# A nanobody against a Rhodococcus Mov34/MPN/PAD-1 protein

The starting design was a nanobody (VHH) set against a Mov34/MPN/PAD-1 family protein from Rhodococcus. Its CDR2 and nearby framework cradled a target loop, while CDR3 reached between a helix and a strand.

Target: MTSRRRTVKRAQQVTITQAALASAEKAAWAALPFETGGILIGWRHEATVHIVDTLEVADGRAESHTYRRIHSAAQKHLDAYLAEHDDPHLGYIGEWHTHPRPQSPSPLDLASLRSVAQQLTSPIALLVVAVDPDRSGTTAHVRIGGRARFNRVTVTAASLDVLP

Starting nanobody: QVQLQESGGGLVQAGGSLRLSCAASGSISSFNVLGWYRQAPGKLRELVAAILGGDRIHYADSVKGRFTISRDNAKNTVYLQMNSLKAEDTAVYYCNARINAVAFFEEYWGQGTQVTVSS

The two are predicted to dock like this:
């Protein structure tokens, strides 16, 4: 019997505001033929991650097709964002980047998410916004990195619920 | 790992005052969110007050002007001074500490202290 999917998927949900998703999609189109990315802002409630904003951390020095940012640059963006918001629940909840082709997260993307999740005691989201080159649209892929039973780090797919 | 322990709760008459303390087992200077939450029977846990980065302070509307949050980094302690207490302030009060950084998120809760305000 292989019904473990229901238990794991029920424990991990991701929501995103329509404005945050639109911002990431706009950045994805503007970055073509290159990738861009940054950090996700939101909060955690029980087993759910809520994305309310995407911050682009793109200084034009990324040379790989996989997002990787210097923590100091990303931290400066986070600090500036939080200084303008007096909501104690807002914070860093993950990372995002774009693909210039309709591709799901790569094995390298998943390995990077797992590496970050090993440093944390709470779930972390990866949002990948993939662009279709024939301009038929975008696809959002979400993965959750987190600790499972026996303190093992797992990366799982999650459904993405878009909220107004 | 950091452990948080609340103290200072008890029974008090309406109009009275209490001071809650939250002692941490380690340094609190690294946390950029320190806060107090409360939960009354049958209700959801709600934010009462928080100290944010840059020492900005946030209060719930229901407690503004009556409650004061503060901290003492040398003692690794967060305080909640509660004045002009009302019956609706009756709840279990929880201390919360959070690190809000890129690729580093930790959150800790205390076990709670009961505050009961009699009419």
């Amino acid at each position: 019997m292989t019904s473990r999917r229901r238990t794991v998927k029920r424990a991990q949900q991701v929501t995103i505001t329509q404005a945050a998703l639109a911002s990431a999609e706009k950045a994805a189109w503007a970055a073509l033929p290159f990738e861009t990315g940054g950090i996700l802002i939101g909060w955690r409630h029980e087993a759910t991650v809520h994305i309310v904003d995407t911050l682009e951390v793109a200084d034009g020095r990324a040379e790989s097709h996989t997002y990787r940012r210097i923590h100091s640059a990303a931290q400066k963006h986070l600090d500036a964002y939080l200084a303008e918001h007096d909501d104690p629940h807002l914070g860093y909840i993950g990372e995002w980047h774009t693909h210039p082709r309709p591709q799901s997260p790569s094995p390298l993307d998943l390995a990077s998410l797992r590496s970050v999740a090993q440093q944390l005691t709470s779930p972390i989201a990866l949002l990948v916004v993939a662009v279709d080159p024939d301009r038929s649209g975008t696809t959002a892929h979400v993965r959750i990195g987190g600790r499972a039973r026996f303190n093992r780090v797992t990366v799982t797919a999650a459904s993405l619920d878009v909220l107004p | 790992q950091v452990q948080l322990q609340e103290s200072g709760g008890g029974l008090v008459q309406a109009g009275g005052s209490l001071r809650l303390s939250c002692a941490a087992s380690g340094s609190i200077s690294s946390f950029n969110v320190l806060g107090w939450y409360r939960q009354a029977p049958g209700k959801l846990r709600e934010l009462v007050a928080a100290i944010l980065g840059g020492d900005r302070i946030h209060y719930a509307d229901s407690v503004k002007g009556r409650f004061t949050i503060s901290r003492d980094n040398a003692k690794n302690t967060v305080y909640l001074q509660m004045n002009s207490l009302k019956a609706e302030d009756t709840a279990v009060y929880y201390c919360n500490a959070r690190i809000n950084a890129v690729a580093f998120f930790e959150e800790y809760w205390g076990q709670g202290t009961q505050v009961t305000v009699s009419s």

Numbering runs sequentially along each chain, not by an antibody scheme. The cradled target loop spanned H85 to L90, with P88 at the center of the contact, and the nanobody's V102 lay against target A74, Q75, L78 and Y92. All structures and binding changes here were predicted by computer, and none was measured in the lab.

Each mutant was built on the working design, the best one up to that point, and compared with it. Mutations are always in the nanobody.

## CDR3 against the helix and strand

The first mutant was N100M + V102I. N100 had hydrogen-bonded to the backbone of target L90 and Y92 and rested on G91, close to where V102 met the helix. Predicted affinity fell sharply. The mutant could not be placed reliably on the target, so there were no new contacts to interpret, and this pair alone could not show which mutation mattered.

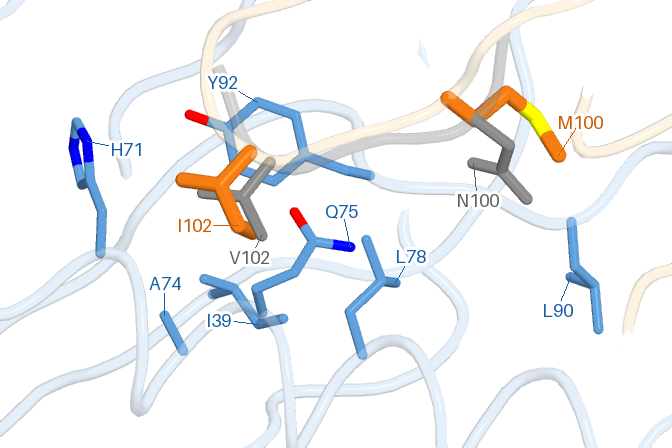
N100M + V102I near target I39, H71, A74, Q75, L78, L90 and Y92, with old side chains gray, new ones orange and target residues blue. Each close-up shows one of several predicted models, with close polar atoms joined by dashes; the text goes by what most predictions agree on, which may be fewer bonds.

R98E + V102S reversed the charge of an arginine that hydrogen-bonded to the backbone of target P88, and put a small polar residue in place of the valine beside target L78 and Y92. The pair was predicted to be highly damaging. Again the binding geometry was uncertain. Losing either the hydrogen bond donor or the hydrophobic contact could have been responsible.

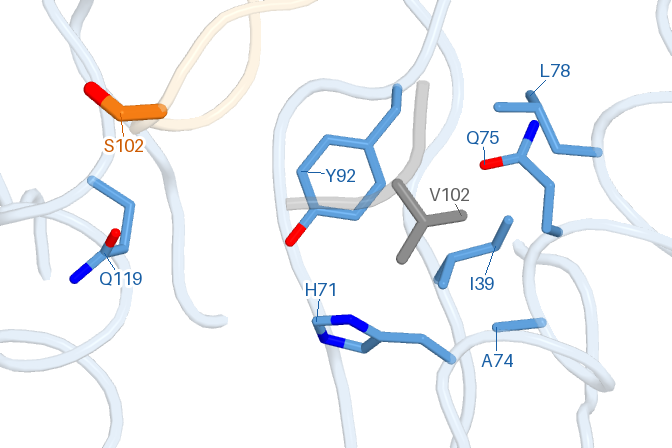
V102S laid onto the earlier design's pose, among target I39, H71, A74, Q75, L78 and Y92.

V102I was then made alone, adding a carbon to the side chain between target A74, Q75, L78 and Y92. It scored below the working design. Isoleucine kept those contacts and the backbone hydrogen bond to Q75, and also reached target I39 and H71. More contact evidently did not mean a better fit, perhaps because space was tight. The loss was milder than with N100M + V102I, suggesting that N100M had carried its own cost.

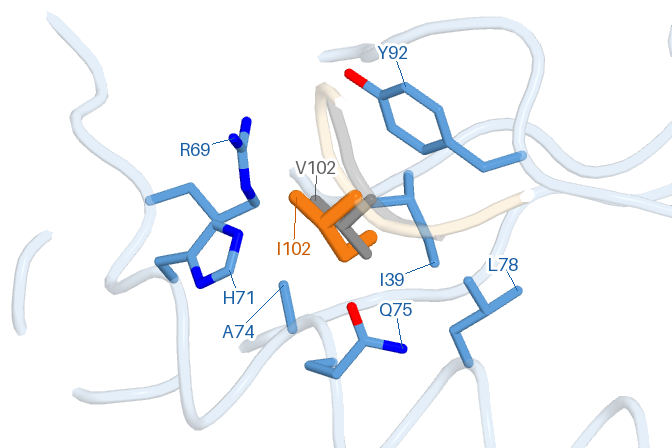
V102I surrounded by target I39, R69, H71, A74, Q75, L78 and Y92.

## Around the target's D86 and P88

R56Q + F104L changed both CDR2 and CDR3. R56 had formed a salt bridge with target D86, hydrogen-bonded to the L82 backbone and leaned on A83, whereas F104 only grazed target L120. The mutant was predicted to impair binding severely. Q56 found no lasting partner, nanobody H58 lost its hydrogen bond to the target D86 backbone, and L104 stayed marginal. The contacts point to the loss of arginine's charge and reach, although the mutations were not separated.

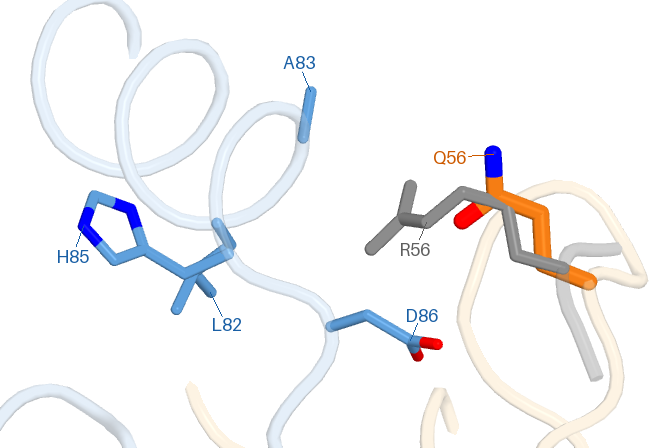
R56Q beside target L82, A83, H85 and D86.

R98D replaced the arginine bonded to the backbone of target P88 with a short acidic residue. This single mutation was predicted to be strongly deleterious, and it left no trustworthy model of the complex. Aspartate cannot donate a hydrogen bond to a backbone carbonyl, and its charge may be unwelcome near a target loop that carries D86 and D87.

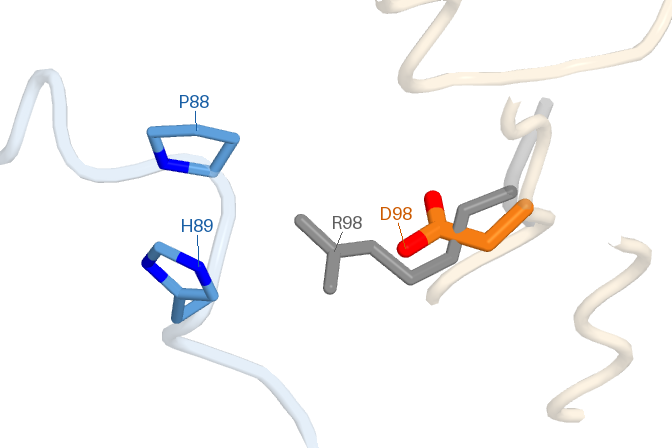
R98D next to target P88 and H89.

L52F put an aromatic ring where a CDR2 leucine lay against target D86 and P88. Predicted affinity rose, and the mutant became the working design. F52 covered target D86, D87 and P88, probably because a broad, flat ring suits the proline and the adjoining backbone. Elsewhere, R56 gained a hydrogen bond to the target A83 backbone and N100 settled against target Y92, while L47 lost touch with target P88 and H58 gave up its bond to target D86.

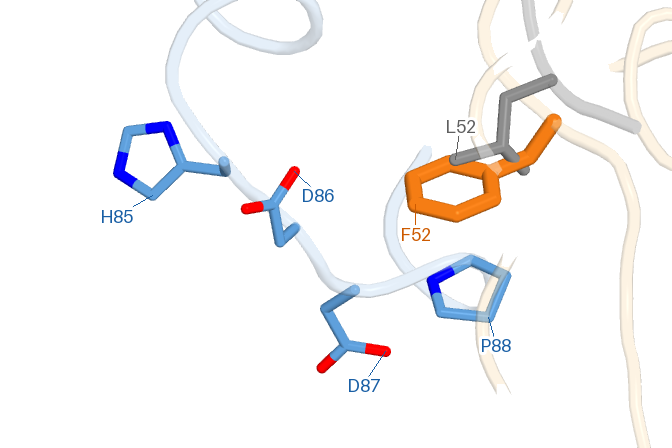
L52F alongside target H85, D86, D87 and P88.

F52D exchanged that ring, spread over target D86 to P88, for a carboxylate. It scored far below the working design. D52 held no consistent contact with the target. It likely offered too little surface to the proline and was repelled by the loop's aspartates, so F52 stayed.

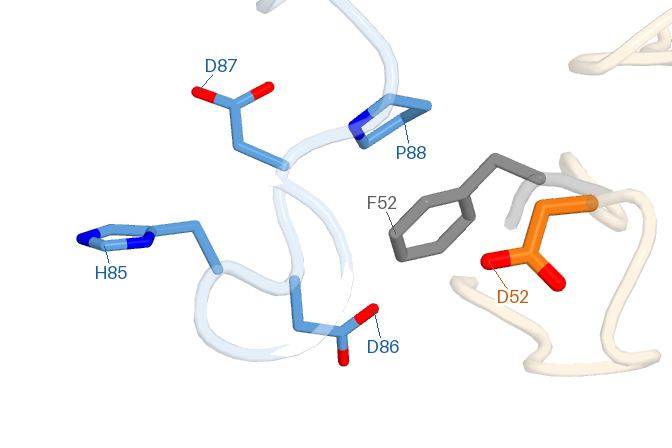
F52D facing target H85, D86, D87 and P88.

## The flanks of the CDR3 tip

F104G removed a side chain that only brushed target L120. The mutation was predicted to be damaging. G104 remained at the fringe, while N100 regained a hydrogen bond to the target L90 backbone and stopped resting against Y92. So faint a contact at 104 hardly explains the loss, but glycine may have made CDR3 too flexible.

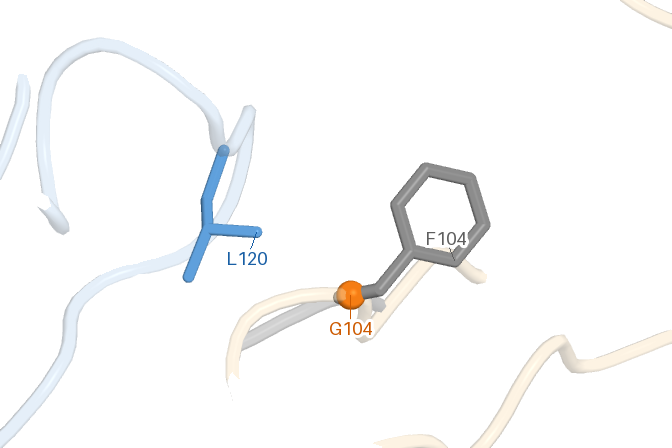
F104G near target L120.

F104M swapped the same phenylalanine, at the edge of target L120, for a flexible hydrophobic chain. It was predicted to be neutral, and F104 was kept. Methionine touched L120 just as lightly. Together with the glycine result, this suggests that the position benefits from some bulk but does not need a ring.

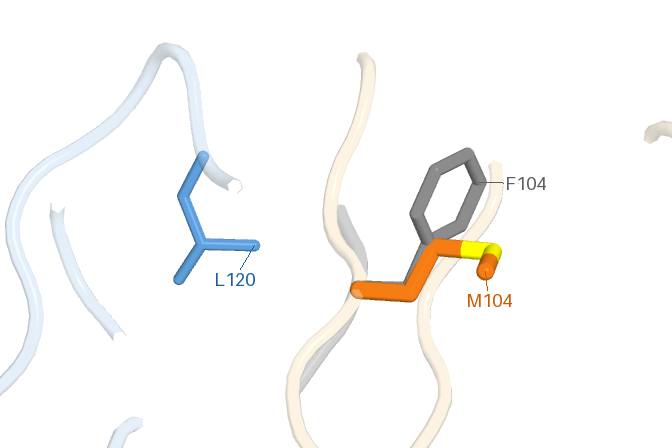
F104M near target L120.

A101R placed a long, positive side chain where alanine had made glancing contact with target Q75, L78 and Y92. It was predicted to improve binding and joined L52F in the working design. R101 skimmed the same residues and formed no new hydrogen bond or salt bridge, so the contacts do not explain the gain.

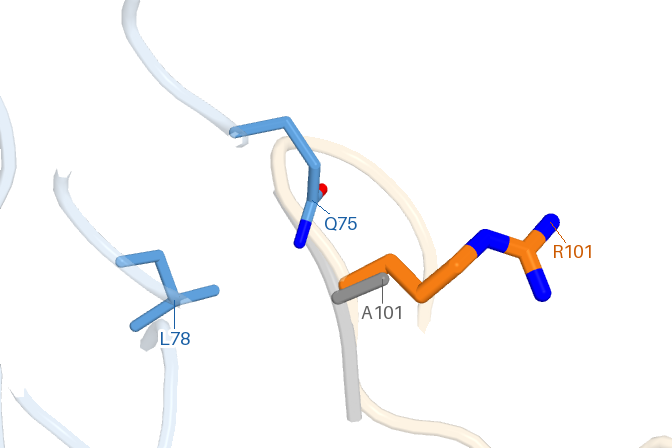
A101R beside target Q75 and L78.

## CDR2 and CDR3 along the helix and loop

H58T + V102W shrank a residue resting on target P88 and greatly enlarged the one lodged among target A74, Q75, L78 and Y92. Predicted affinity fell steeply, and no dependable placement emerged. Since even isoleucine had been unfavorable at 102, crowding by tryptophan is a plausible cause, though H58T may have contributed.

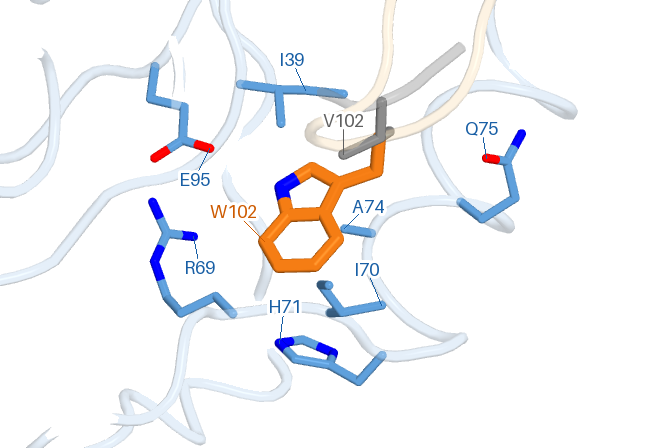
V102W among target I39, R69, I70, H71, A74, Q75 and E95.

H58Y replaced the histidine against target P88 with a larger ring. It was predicted to be tolerated, with no clear gain, and H58 remained. Tyrosine met the same proline, so either ring apparently provides the surface needed there.

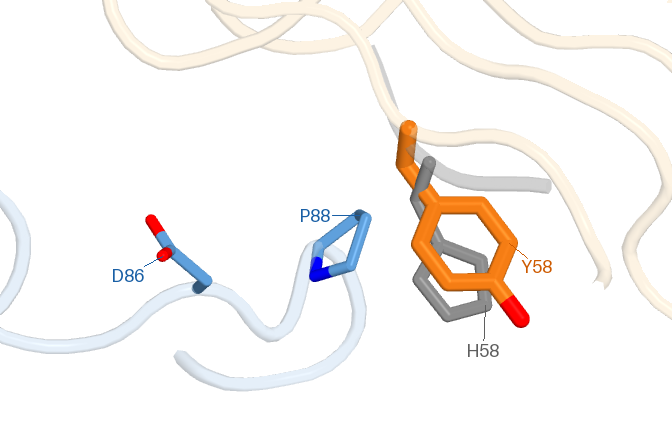
H58Y next to target D86 and P88.

R56L + F104Y made position 56 hydrophobic and added a hydroxyl to the ring bordering target L120. By now R56 was hydrogen-bonding to the backbone of target L82, A83 and H85 as well as pairing with D86. The mutant scored below the working design. L56 only grazed target L82 and A83, and Y104 stayed peripheral. R101 came to rest on target Q75, while N100 eased off target Y92. Leucine can make none of arginine's polar side-chain interactions, which is the likeliest explanation, but F104Y was not tested alone.

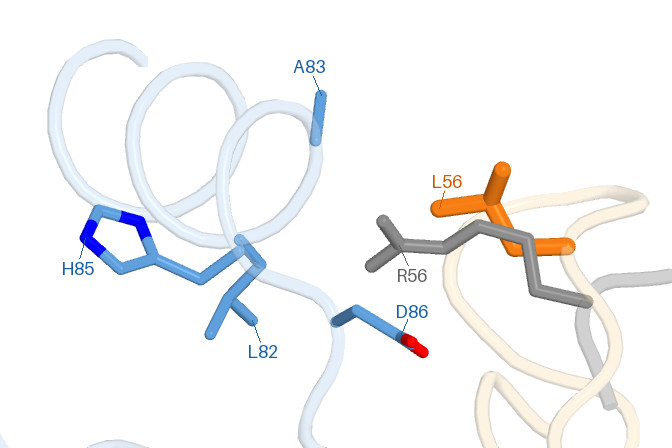
R56L beside target L82, A83, H85 and D86.

F52K + R56Y effectively traded the places of a ring and a positive charge in CDR2. F52 had lain over target D86 and P88, with R56 bonded to D86 and the end of the helix. The trade was predicted to be severely deleterious. K52 hydrogen-bonded to the backbone of target L82 and H85 and touched P88, but Y56 scarcely reached A83. Neither made a salt bridge to D86, and recovering some backbone bonds seems not to have been enough.

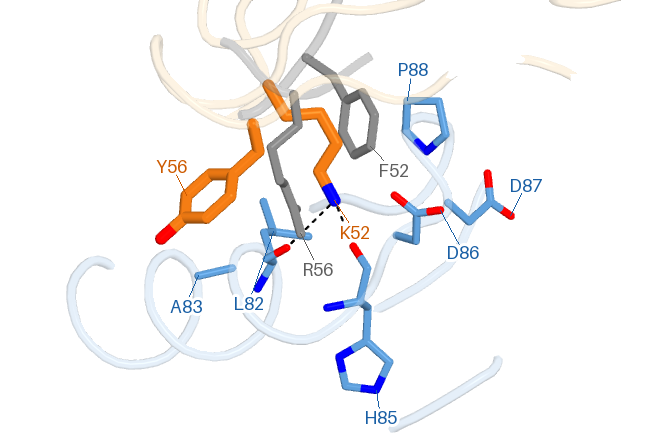
F52K + R56Y with target L82, A83, H85, D86, D87 and P88.

## CDR3 near the target's Y92 and L120

A103G + F105P put the most flexible amino acid and the most constrained one into CDR3. A103 had been in faint contact with target Y92, V116, Q119 and L120, and F105 had leaned on target R44 and S122. The pair was predicted to be advantageous, and both mutations entered the working design.

The nanobody shifted on the target. The G103 backbone hydrogen-bonded to target Y92, and P105 nestled against Y92 and L120. In the framework, L44 and the backbone of R45 engaged target H45, while Y37 lost its hydrogen bond to target H89. N100 gave up its contact with target G91 and its bond to the Y92 backbone, and its own backbone bonded to target Q75. Glycine and proline may have allowed a better-fitting loop shape, but neither can be credited alone.

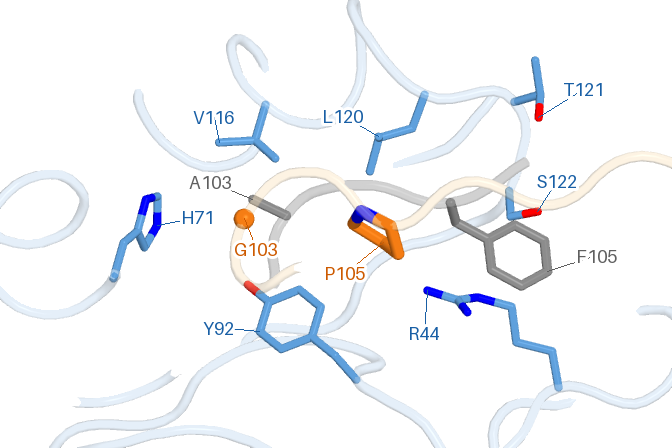
A103G + F105P among target R44, H71, Y92, V116, L120, T121 and S122.

E107V removed a negative charge from a position just within reach of target T121 and S122. Predicted affinity was essentially unchanged, and E107 was retained. Valine brushed those residues and target R44, and nanobody R56 lost its bond to the target H85 backbone. Position 107 probably lies too far out for this exchange to matter.

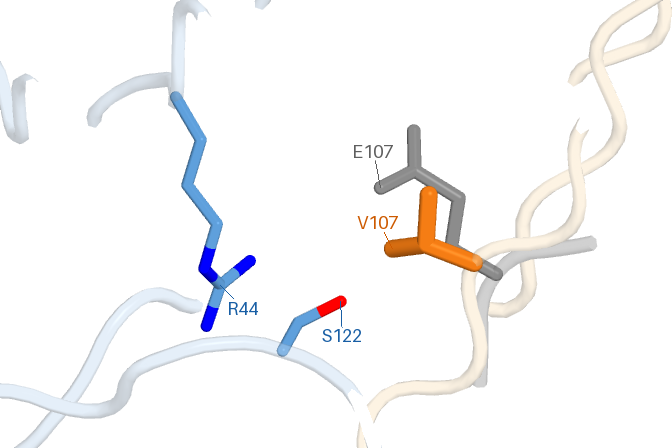
E107V near target R44 and S122.

## The ring over the target loop

F52Y added a hydroxyl to the ring covering target D86 and P88. It scored about level with the working design, which kept F52. Tyrosine preserved both contacts and hydrogen-bonded to D86. The V102 backbone also gained a bond to target H71, while R56 lost its bond to target H85. These changes may have offset one another, and a new hydrogen bond often adds little when it replaces one to water.

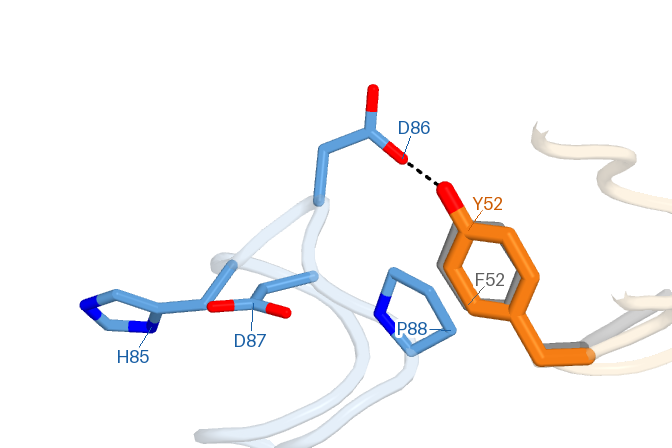
F52Y alongside target H85, D86, D87 and P88.

## The whole interface

The best design overall carried L52F + A101R + A103G + F105P, and its predicted binding was far better than that of the start, with a confidently modelled interface.

Final nanobody: QVQLQESGGGLVQAGGSLRLSCAASGSISSFNVLGWYRQAPGKLRELVAAIFGGDRIHYADSVKGRFTISRDNAKNTVYLQMNSLKAEDTAVYYCNARINRVGFPEEYWGQGTQVTVSS

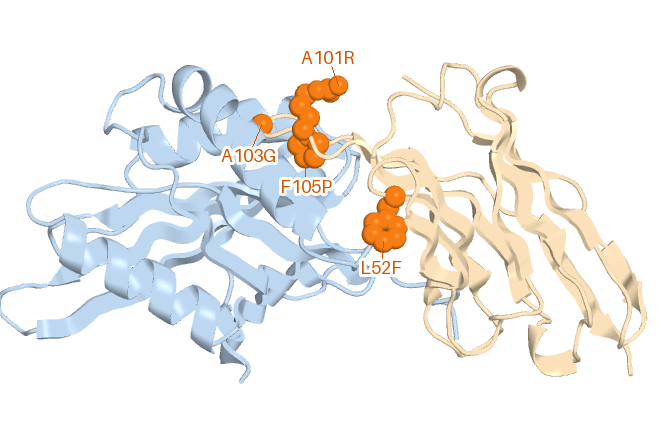
The final complex, with the target pale blue, the nanobody pale orange and side chains that differ from the start as orange spheres.

At the target's acidic loop, the predictions favor rings and positive charge. Nanobody position 52 did best with phenylalanine or tyrosine over target D86 and P88, and position 58 accepted histidine or tyrosine, with L47 and A50 completing the cradle. Arginine is favored at 56, where it reached target D86 and the backbone at the helix end, and at 98, where it bonded to the target P88 backbone.

At the helix and strand, they favor a compact hydrophobic residue at 102, with valine preferred over isoleucine, flanked by N100 and R101. They also favor G103 and P105 as a pair against target Y92 and L120, with a sizeable hydrophobic residue between them. In the final pose, F104 lay against target Q119 and L120.

The predictions argue against acidic residues at 52 or 98, glycine at 104 and extra bulk at 102. Every mutant that replaced R56 or N100 also lost predicted affinity, though always alongside another mutation, so both are best kept.